Engineer: The target is catechol O-methyltransferase from Niastella koreensis.

Target sequence: MNNQIFESVDHYISDLLGYEDDALLAATNSLAEAGMPAISVSPNQGKFLQLLAQLCQAKNILELGTLAGYSTIWMARALPKNGRLITLEYDPKHAAVAQKNIDRAGLTSQVQIRTGKAIDILPQLVEEGAGPFDMIFIDADKPPYTEYFQWALRLSRPGTLIVADNVIRDGKVLDENSTEPAVQGARRFNAMLGANTAVDATILQMVGVKEYDGMALAIVK

Starting minibinder: YDPDLEAMSVDELFDLFEELMILSYDLEEEGEGDPELAAEVDRTFDQFQETLAGLSKEATARFFLER

Predicted starting complex, target first:
């Protein structure tokens, strides 16, 4: 597959539309400065998430997987002043970096970072009555994606948009014999999504500056 | 264990799958991955999918929405 043209076209799009400001660039730069993996969504994907939040007229957003807060900033900028985004981050060092980026973007009052394992925090959110969420973005560790989706459903209402990133894995999801836990998680998630009659869903393939992958989109019925 | 899995409800299968999957994942993260446990996760998930496919669309939706 010719990744060169996909990357070039992704840059062509970004150059035309001019998405990023200083706060978003600072969030991207903070990954290298803090020794974090460079695995944020692309700028085009970040804008896509923002547009989805706008289409949902989202007031209450849940994100699983904060990293440096790059996607967090994109989605939170779609919120009204009284809107809220809760984002879950396992690594307290990543959470501290993300908090600085969120503060720099002027989003401190709208974004709450919860530090810990998503599997531990999600039941707490249910107990606290934090849902229903208008939009839920799943972008954390891949092996338990089936579990994360079930909690997302518990925290949703009819019309909630659930988005799950990294469900194509460079096409490795076609390998029935994969021993990679992330591929196995994506495969189980995709199979379970296909059987789930509580949602109306699809998966979109995506190319660009990042490795070939894709996002699942599901609307709760 | 296949006979045991085939006798389980869709709810029991998913509970078992989640328990085994989380255990297997935690071990992998500690560098103590267990291939036999990972295979058991796969078998349990496969039976869950098969049992789920036997439900009506309405019962399937209830399973997902009421957990």
């Amino acid at each position: 597959m010719n990744n060169q043209i996909f990357e070039s076209v992704d840059h062509y799009i970004s150059d035309l539309l001019g998405y990023e400001d200083d706060a978003l660039l600072a969030a991207t730069n903070s990954l290298a400065e803090a020794g974090m993996p460079a695995i944020s969504v692309s700028p085009n994907q970040g804008k896509f998430l923002q547009l989805l939040a706008q289409l949902c007229q989202a007031k209450n957003i849940l994100e699983l997987g904060t990293l440096a807060g790059y996607s967090t900033i994109w989605m939170a900028r779609a919120l009204p002043k009284n809107g809220r985004l809760i984002t879950l981050e396992y690594d307290p060092k990543h959470a501290a970096v993300a908090q600085k980026n969120i503060d720099r973007a002027g989003l401190t009052s709208q974004v709450q970072i919860r530090t810990g394992k998503a599997i531990d925090i999600l039941p707490q959110l249910v107990e606290e009555g934090a849902g229903p969420f208008d939009m839920i973005f799943i972008d954390a560790d891949k092996p338990p994606y089936t579990e994360y989706f079930q909690w997302a459903l518990r925290l949703s209402r009819p019309g909630t948009l659930i988005v799950a990133d990294n469900v194509i894995r460079d096409g490795k999801v076609l390998d029935e014999n994969s021993t990679e836990p992330a591929v196995q998680g994506a495969r189980r998630f995709n199979a379970m999504l296909g059987a789930n009659t509580a949602v109306d869903a699809t998966i979109l393939q995506m190319v660009g500056v990042k490795e070939y992958d894709g996002m699942a989109l599901a609307i709760v019925k | 264990y296949d006979p045991d899995l085939e006798a389980m409800s869709v709810d029991e299968l998913f509970d078992l799958f989640e328990e085994l999957m989380i255990l297997s994942y935690d071990l992998e993260e500690e560098g103590e991955g267990d291939p036999e446990l990972a295979a058991e996760v796969d078998r349990t998930f496969d039976q869950f999918q098969e049992t789920l496919a036997g439900l009506s669309k309405e019962a399937t939706a209830r399973f997902f929405l009421e957990r």

Analyst: All structures and binding effects here are inferred by computation, not observed.

Engineer: Does the binder bind the target better with E18->F?

Analyst: No, it is predicted to bind far worse, so the starting sequence remains the working design. E18, on the binder's second helix, lies against the target's like-charged E147. With phenylalanine there, the binder cannot be placed reliably, so contacts don't explain the drop.

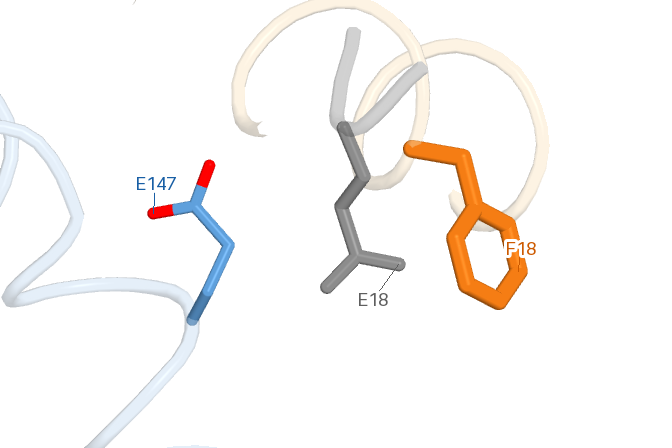
E18->F beside target E147, with the old side chain gray, the new one orange and target residues blue. These views use one predicted model apiece and draw its polar contacts as dashes; the text goes by what most predictions agree on, which may be fewer bonds.

Engineer: What's the binding outcome of Q49->M?

Analyst: A predicted improvement, and it is kept. Q49, on the binder's third helix, touches target A191 and hydrogen-bonds to its backbone. Methionine gives up that bond but packs against target A191 and M192. Binder F45 also reaches M192, and binder A61 gains packing with target T197. The nonpolar patch around M192 probably prefers a hydrophobic partner.

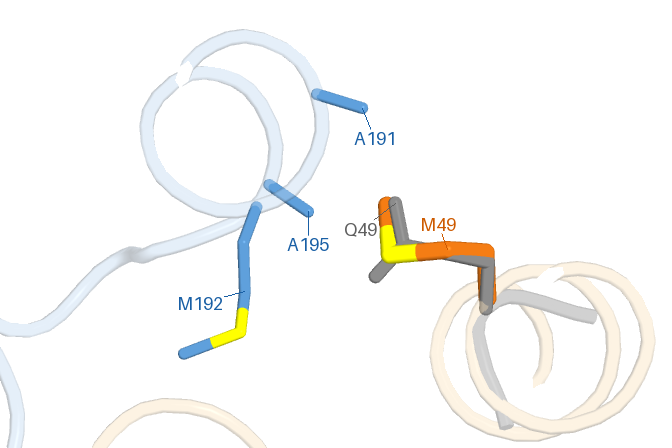
Q49->M with target A191, M192 and A195.

Engineer: Does A61->E impair binding?

Analyst: Yes, modelled binding is impaired, and alanine stays. On the binder's fourth helix, A61 rests against target loop residues T197 and A198, with a backbone hydrogen bond to T197. Glutamate keeps only the T197 packing. Backbone bonds from binder K57 to target T197 and binder F64 to target Q150 also disappear, suggesting that the charge unsettles this helix's fit.

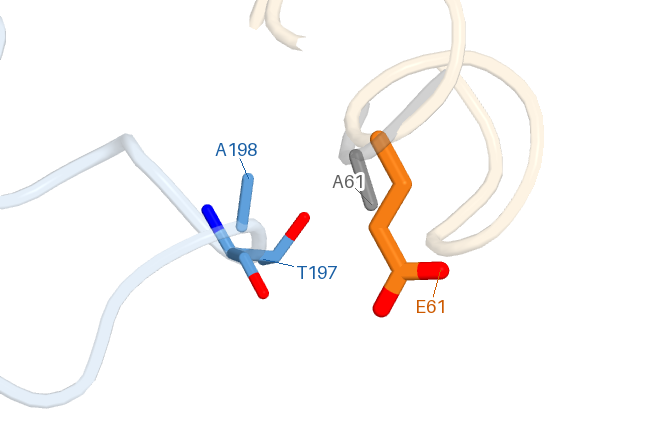
A61->E with target T197 and A198.

Engineer: What does E18->F do to the interaction now that the binder carries M49?

Analyst: It is predicted to tighten it slightly, and it joins the working design. Phenylalanine still touches target E147, presumably without glutamate's repulsion. Binder F17 and M21 also gain contact with E147, and M21 moves from target P144 to P143. The same substitution can fare differently in another background, though these contacts don't show why M49 matters so much.

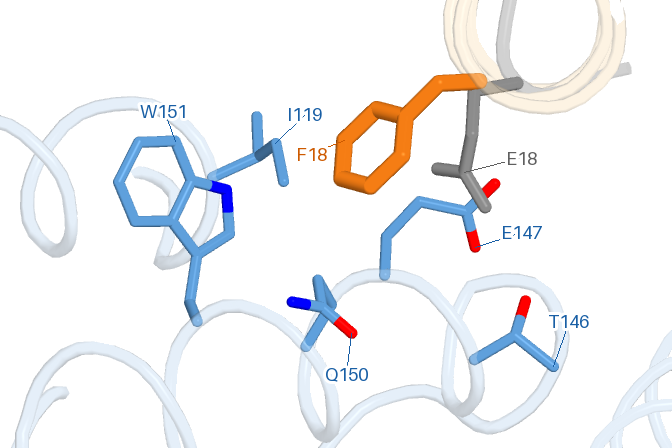
E18->F with target I119, T146, E147, Q150 and W151.

Engineer: I'm deciding whether to order the T60->I variant. Does it bind better or worse than the working design?

Analyst: Neither; computed binding is about the same, so threonine stays. T60, on the binder's fourth helix, only grazes target A195 and T197. Isoleucine settles against T197, but losses elsewhere, including binder D26's salt bridge to target K117, may offset the gain.

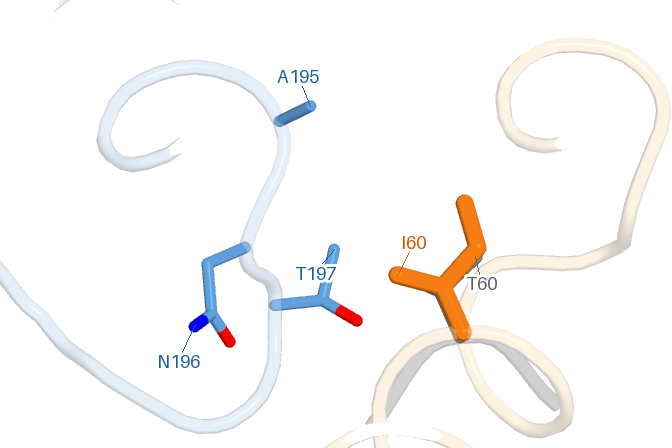
T60->I with target A195, N196 and T197.

Engineer: Is binding better with D26->R?

Analyst: No, the prediction is far worse, and the substitution is dropped. D26, on the binder's second helix, forms that salt bridge with target K117. Arginine yields no dependable bound arrangement, plausibly because it replaces an attraction with a repulsion between positive charges.

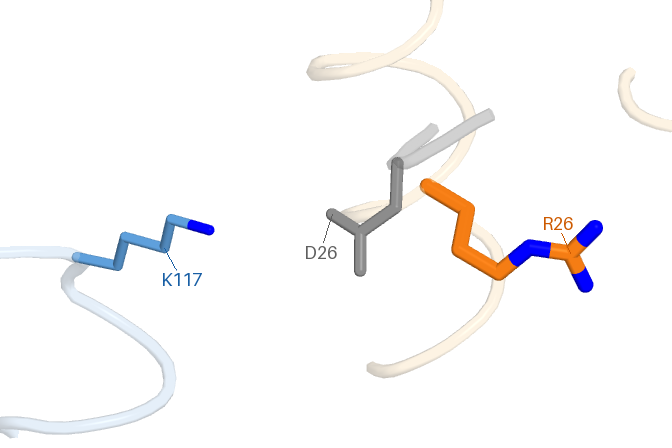
D26->R with target K117.

Engineer: What's the outcome of F14->Y and Y25->L in one step?

Analyst: A reduction in predicted binding, so neither is kept. Both lie on the binder's second helix. F14 packs against target Q150 and M192; tyrosine keeps M192 but trades Q150 for packing and hydrogen bonding with target E147. Binder Y25 hydrogen-bonds to target D141 and covers P143 and P144, whereas leucine touches target P143 and P181 and has no hydroxyl to offer. Losing that bond may hurt, but neither substitution can be blamed alone.

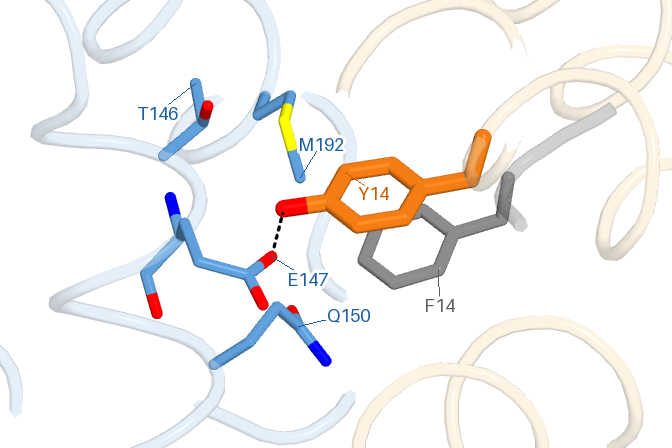
F14->Y with target T146, E147, Q150 and M192.

Engineer: Does M21->D impair binding?

Analyst: No, it slightly improves predicted binding and is carried forward. M21, on the binder's second helix, touches target P143 and E147. Aspartate forms a salt bridge with target R188, which apparently just outweighs sitting beside the negative E147.

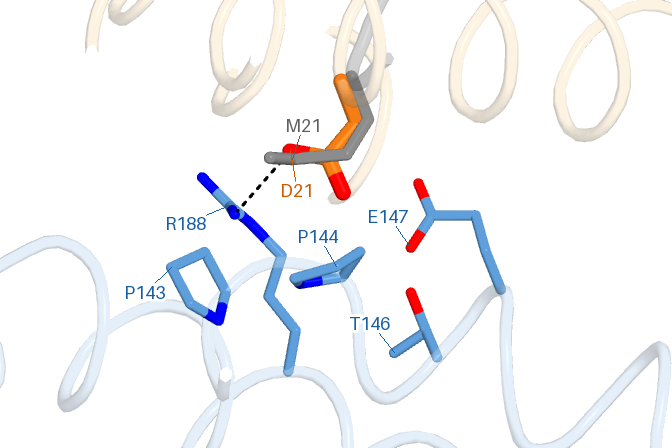
M21->D with target P143, P144, T146, E147 and R188.

Engineer: Say what D26->R does to the interaction in this background.

Analyst: It is expected to loosen it greatly, so D26 stays. Again the salt bridge to target K117 is given up and no trustworthy pose emerges. The binder's new D21 does not appear to compensate.

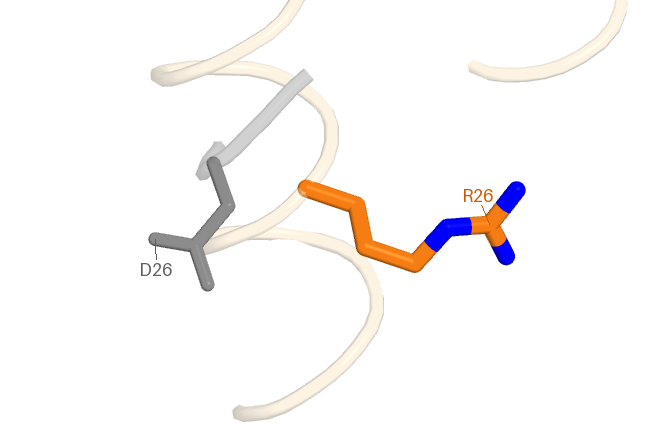
D26->R, with the old binder laid onto the new pose and no target residue close enough to draw.

Engineer: Would a K57->H variant bind better or worse than the working design?

Analyst: Neither, it is predicted to be about the same, and lysine remains. At this position on the binder's fourth helix, both residues lean on target T197 and hydrogen-bond to it through the backbone. That may be why the side-chain swap matters little.

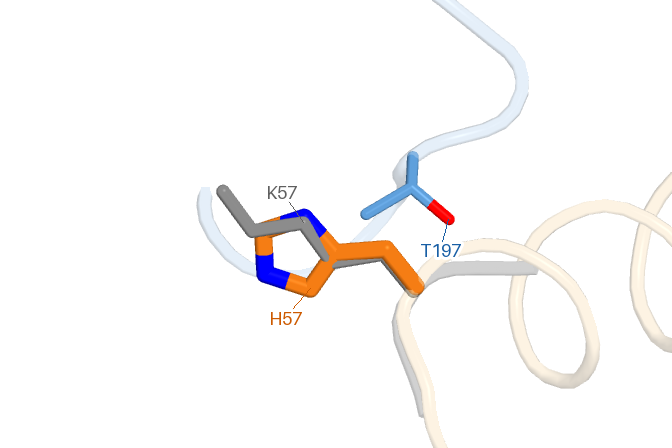
K57->H with target T197.

Engineer: Does the current working design bind better with A61->E?

Analyst: No, modelled binding is far worse, and alanine is retained. Binder A61 fits against target T197 and A198, while the glutamate variant has no reliable placement. Together with the earlier step, this suggests that a negative charge is poorly tolerated against this loop.

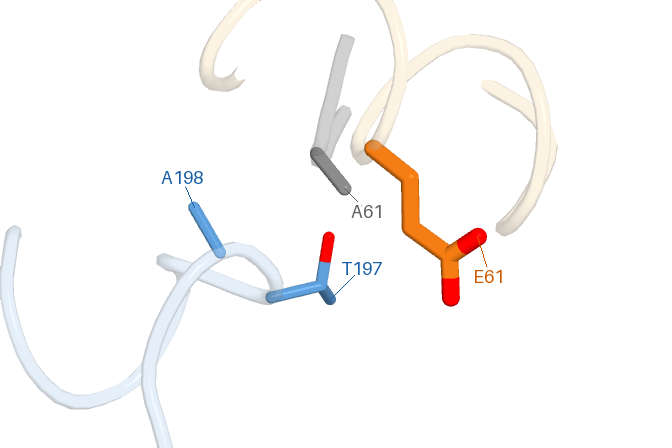
A61->E beside target T197 and A198.

Engineer: What's the binding outcome of D21->Y?

Analyst: A large predicted reduction, so aspartate stays. Tyrosine touches target P143, P144 and R188 and hydrogen-bonds to the P143 backbone, but the R188 salt bridge is gone. Binder F18 and I22 also lose target I119, and F18 loses target W151. Since uncharged methionine is tolerated here, the bulky ring's disturbance of neighboring packing probably matters more than the lost charge.

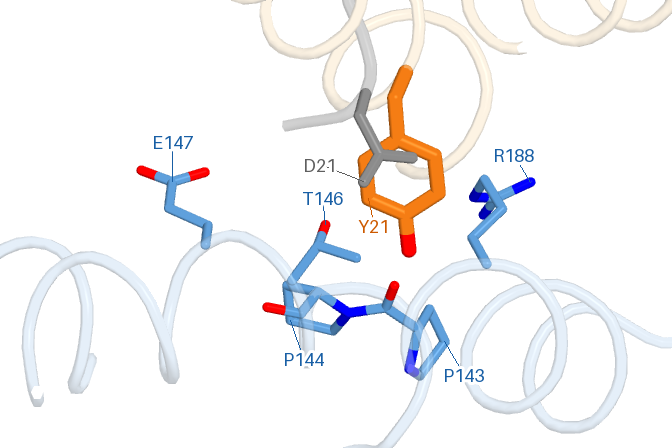
D21->Y with target P143, P144, T146, E147 and R188.

Engineer: Does A61->F impair binding?

Analyst: No, computed binding is left intact, though without a gain the working design keeps alanine. Phenylalanine preserves the backbone bond to target T197 and packs against target A198 and K221, while other contacts come and go. Size alone therefore seems unlikely to be glutamate's problem here.

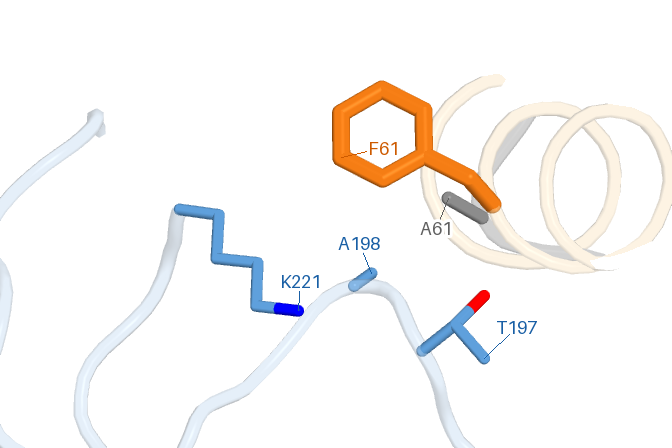
A61->F with target T197, A198 and K221.

Engineer: What does D21->K do to the interaction?

Analyst: It loosens it sharply in the prediction and is discarded. The binder adopts a different pose, with its K21 touching target R154 and hydrogen-bonding to target S156. A positive charge is probably unwelcome beside target R188, aspartate's former partner.

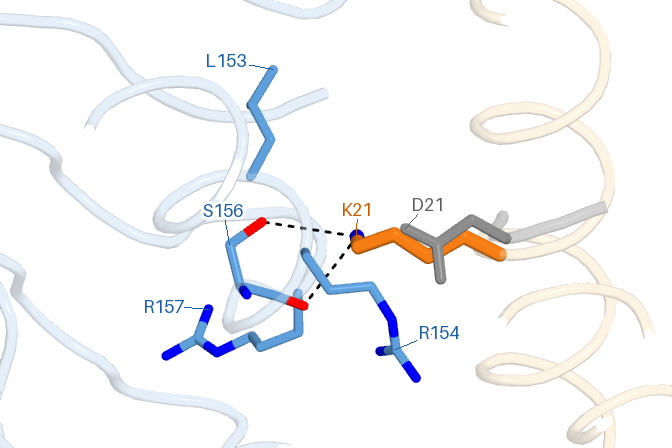
D21->K with target L153, R154, S156 and R157, the old binder laid onto the new pose.

Engineer: I'm considering ordering F17->Y together with E29->G. Does that bind better or worse than the working design?

Analyst: Slightly better, as predicted, and both are kept. Both sit on the binder's second helix. Tyrosine retains F17's packing against target T146 and R188 and adds a hydrogen bond to T146. Binder position 29 has no persistent target contact before or after. The new bond is a plausible cause, but this step doesn't separate the substitutions.

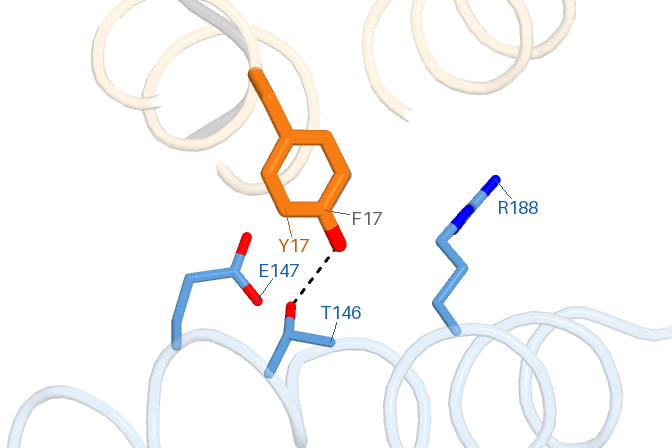
F17->Y with target T146, E147 and R188.

Engineer: Which design is best overall?

Analyst: The one carrying Q49->M, E18->F, M21->D, F17->Y and E29->G. It is predicted to bind far better than the start, with a confidently modelled interface.

Its sequence: YDPDLEAMSVDELFDLYFELDILSYDLEGEGEGDPELAAEVDRTFDQFMETLAGLSKEATARFFLER

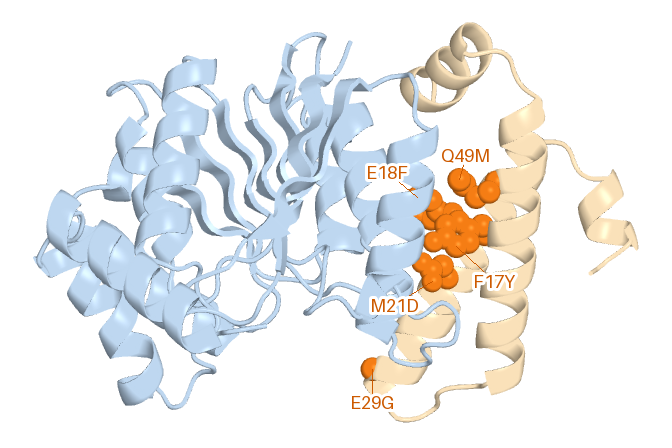
The whole final complex, with the target pale blue, the binder pale orange and side chains that differ from the start as orange spheres.

Engineer: What does this target want from a binder?

Analyst: The predictions favor hydrophobic cover around target A191 and M192, supplied by binder F14, F45, F48 and M49. With M49 present, they slightly favor phenylalanine at binder position 18, near target I119 and E147. They also favor acidic side chains facing the target's positive ones: binder D26 at target K117, and binder D21 and D42 at target R188. Binder Y17 and Y25 combine aromatic packing with hydrogen bonds to target T146 and D141, though neither contribution is isolated. Binder positions 57 and 61 hold target T197 through backbone bonds, tolerating histidine and phenylalanine respectively.

In the binder, the predictions argue against arginine at 26, lysine or tyrosine at 21, glutamate at 61, and F14->Y paired with Y25->L.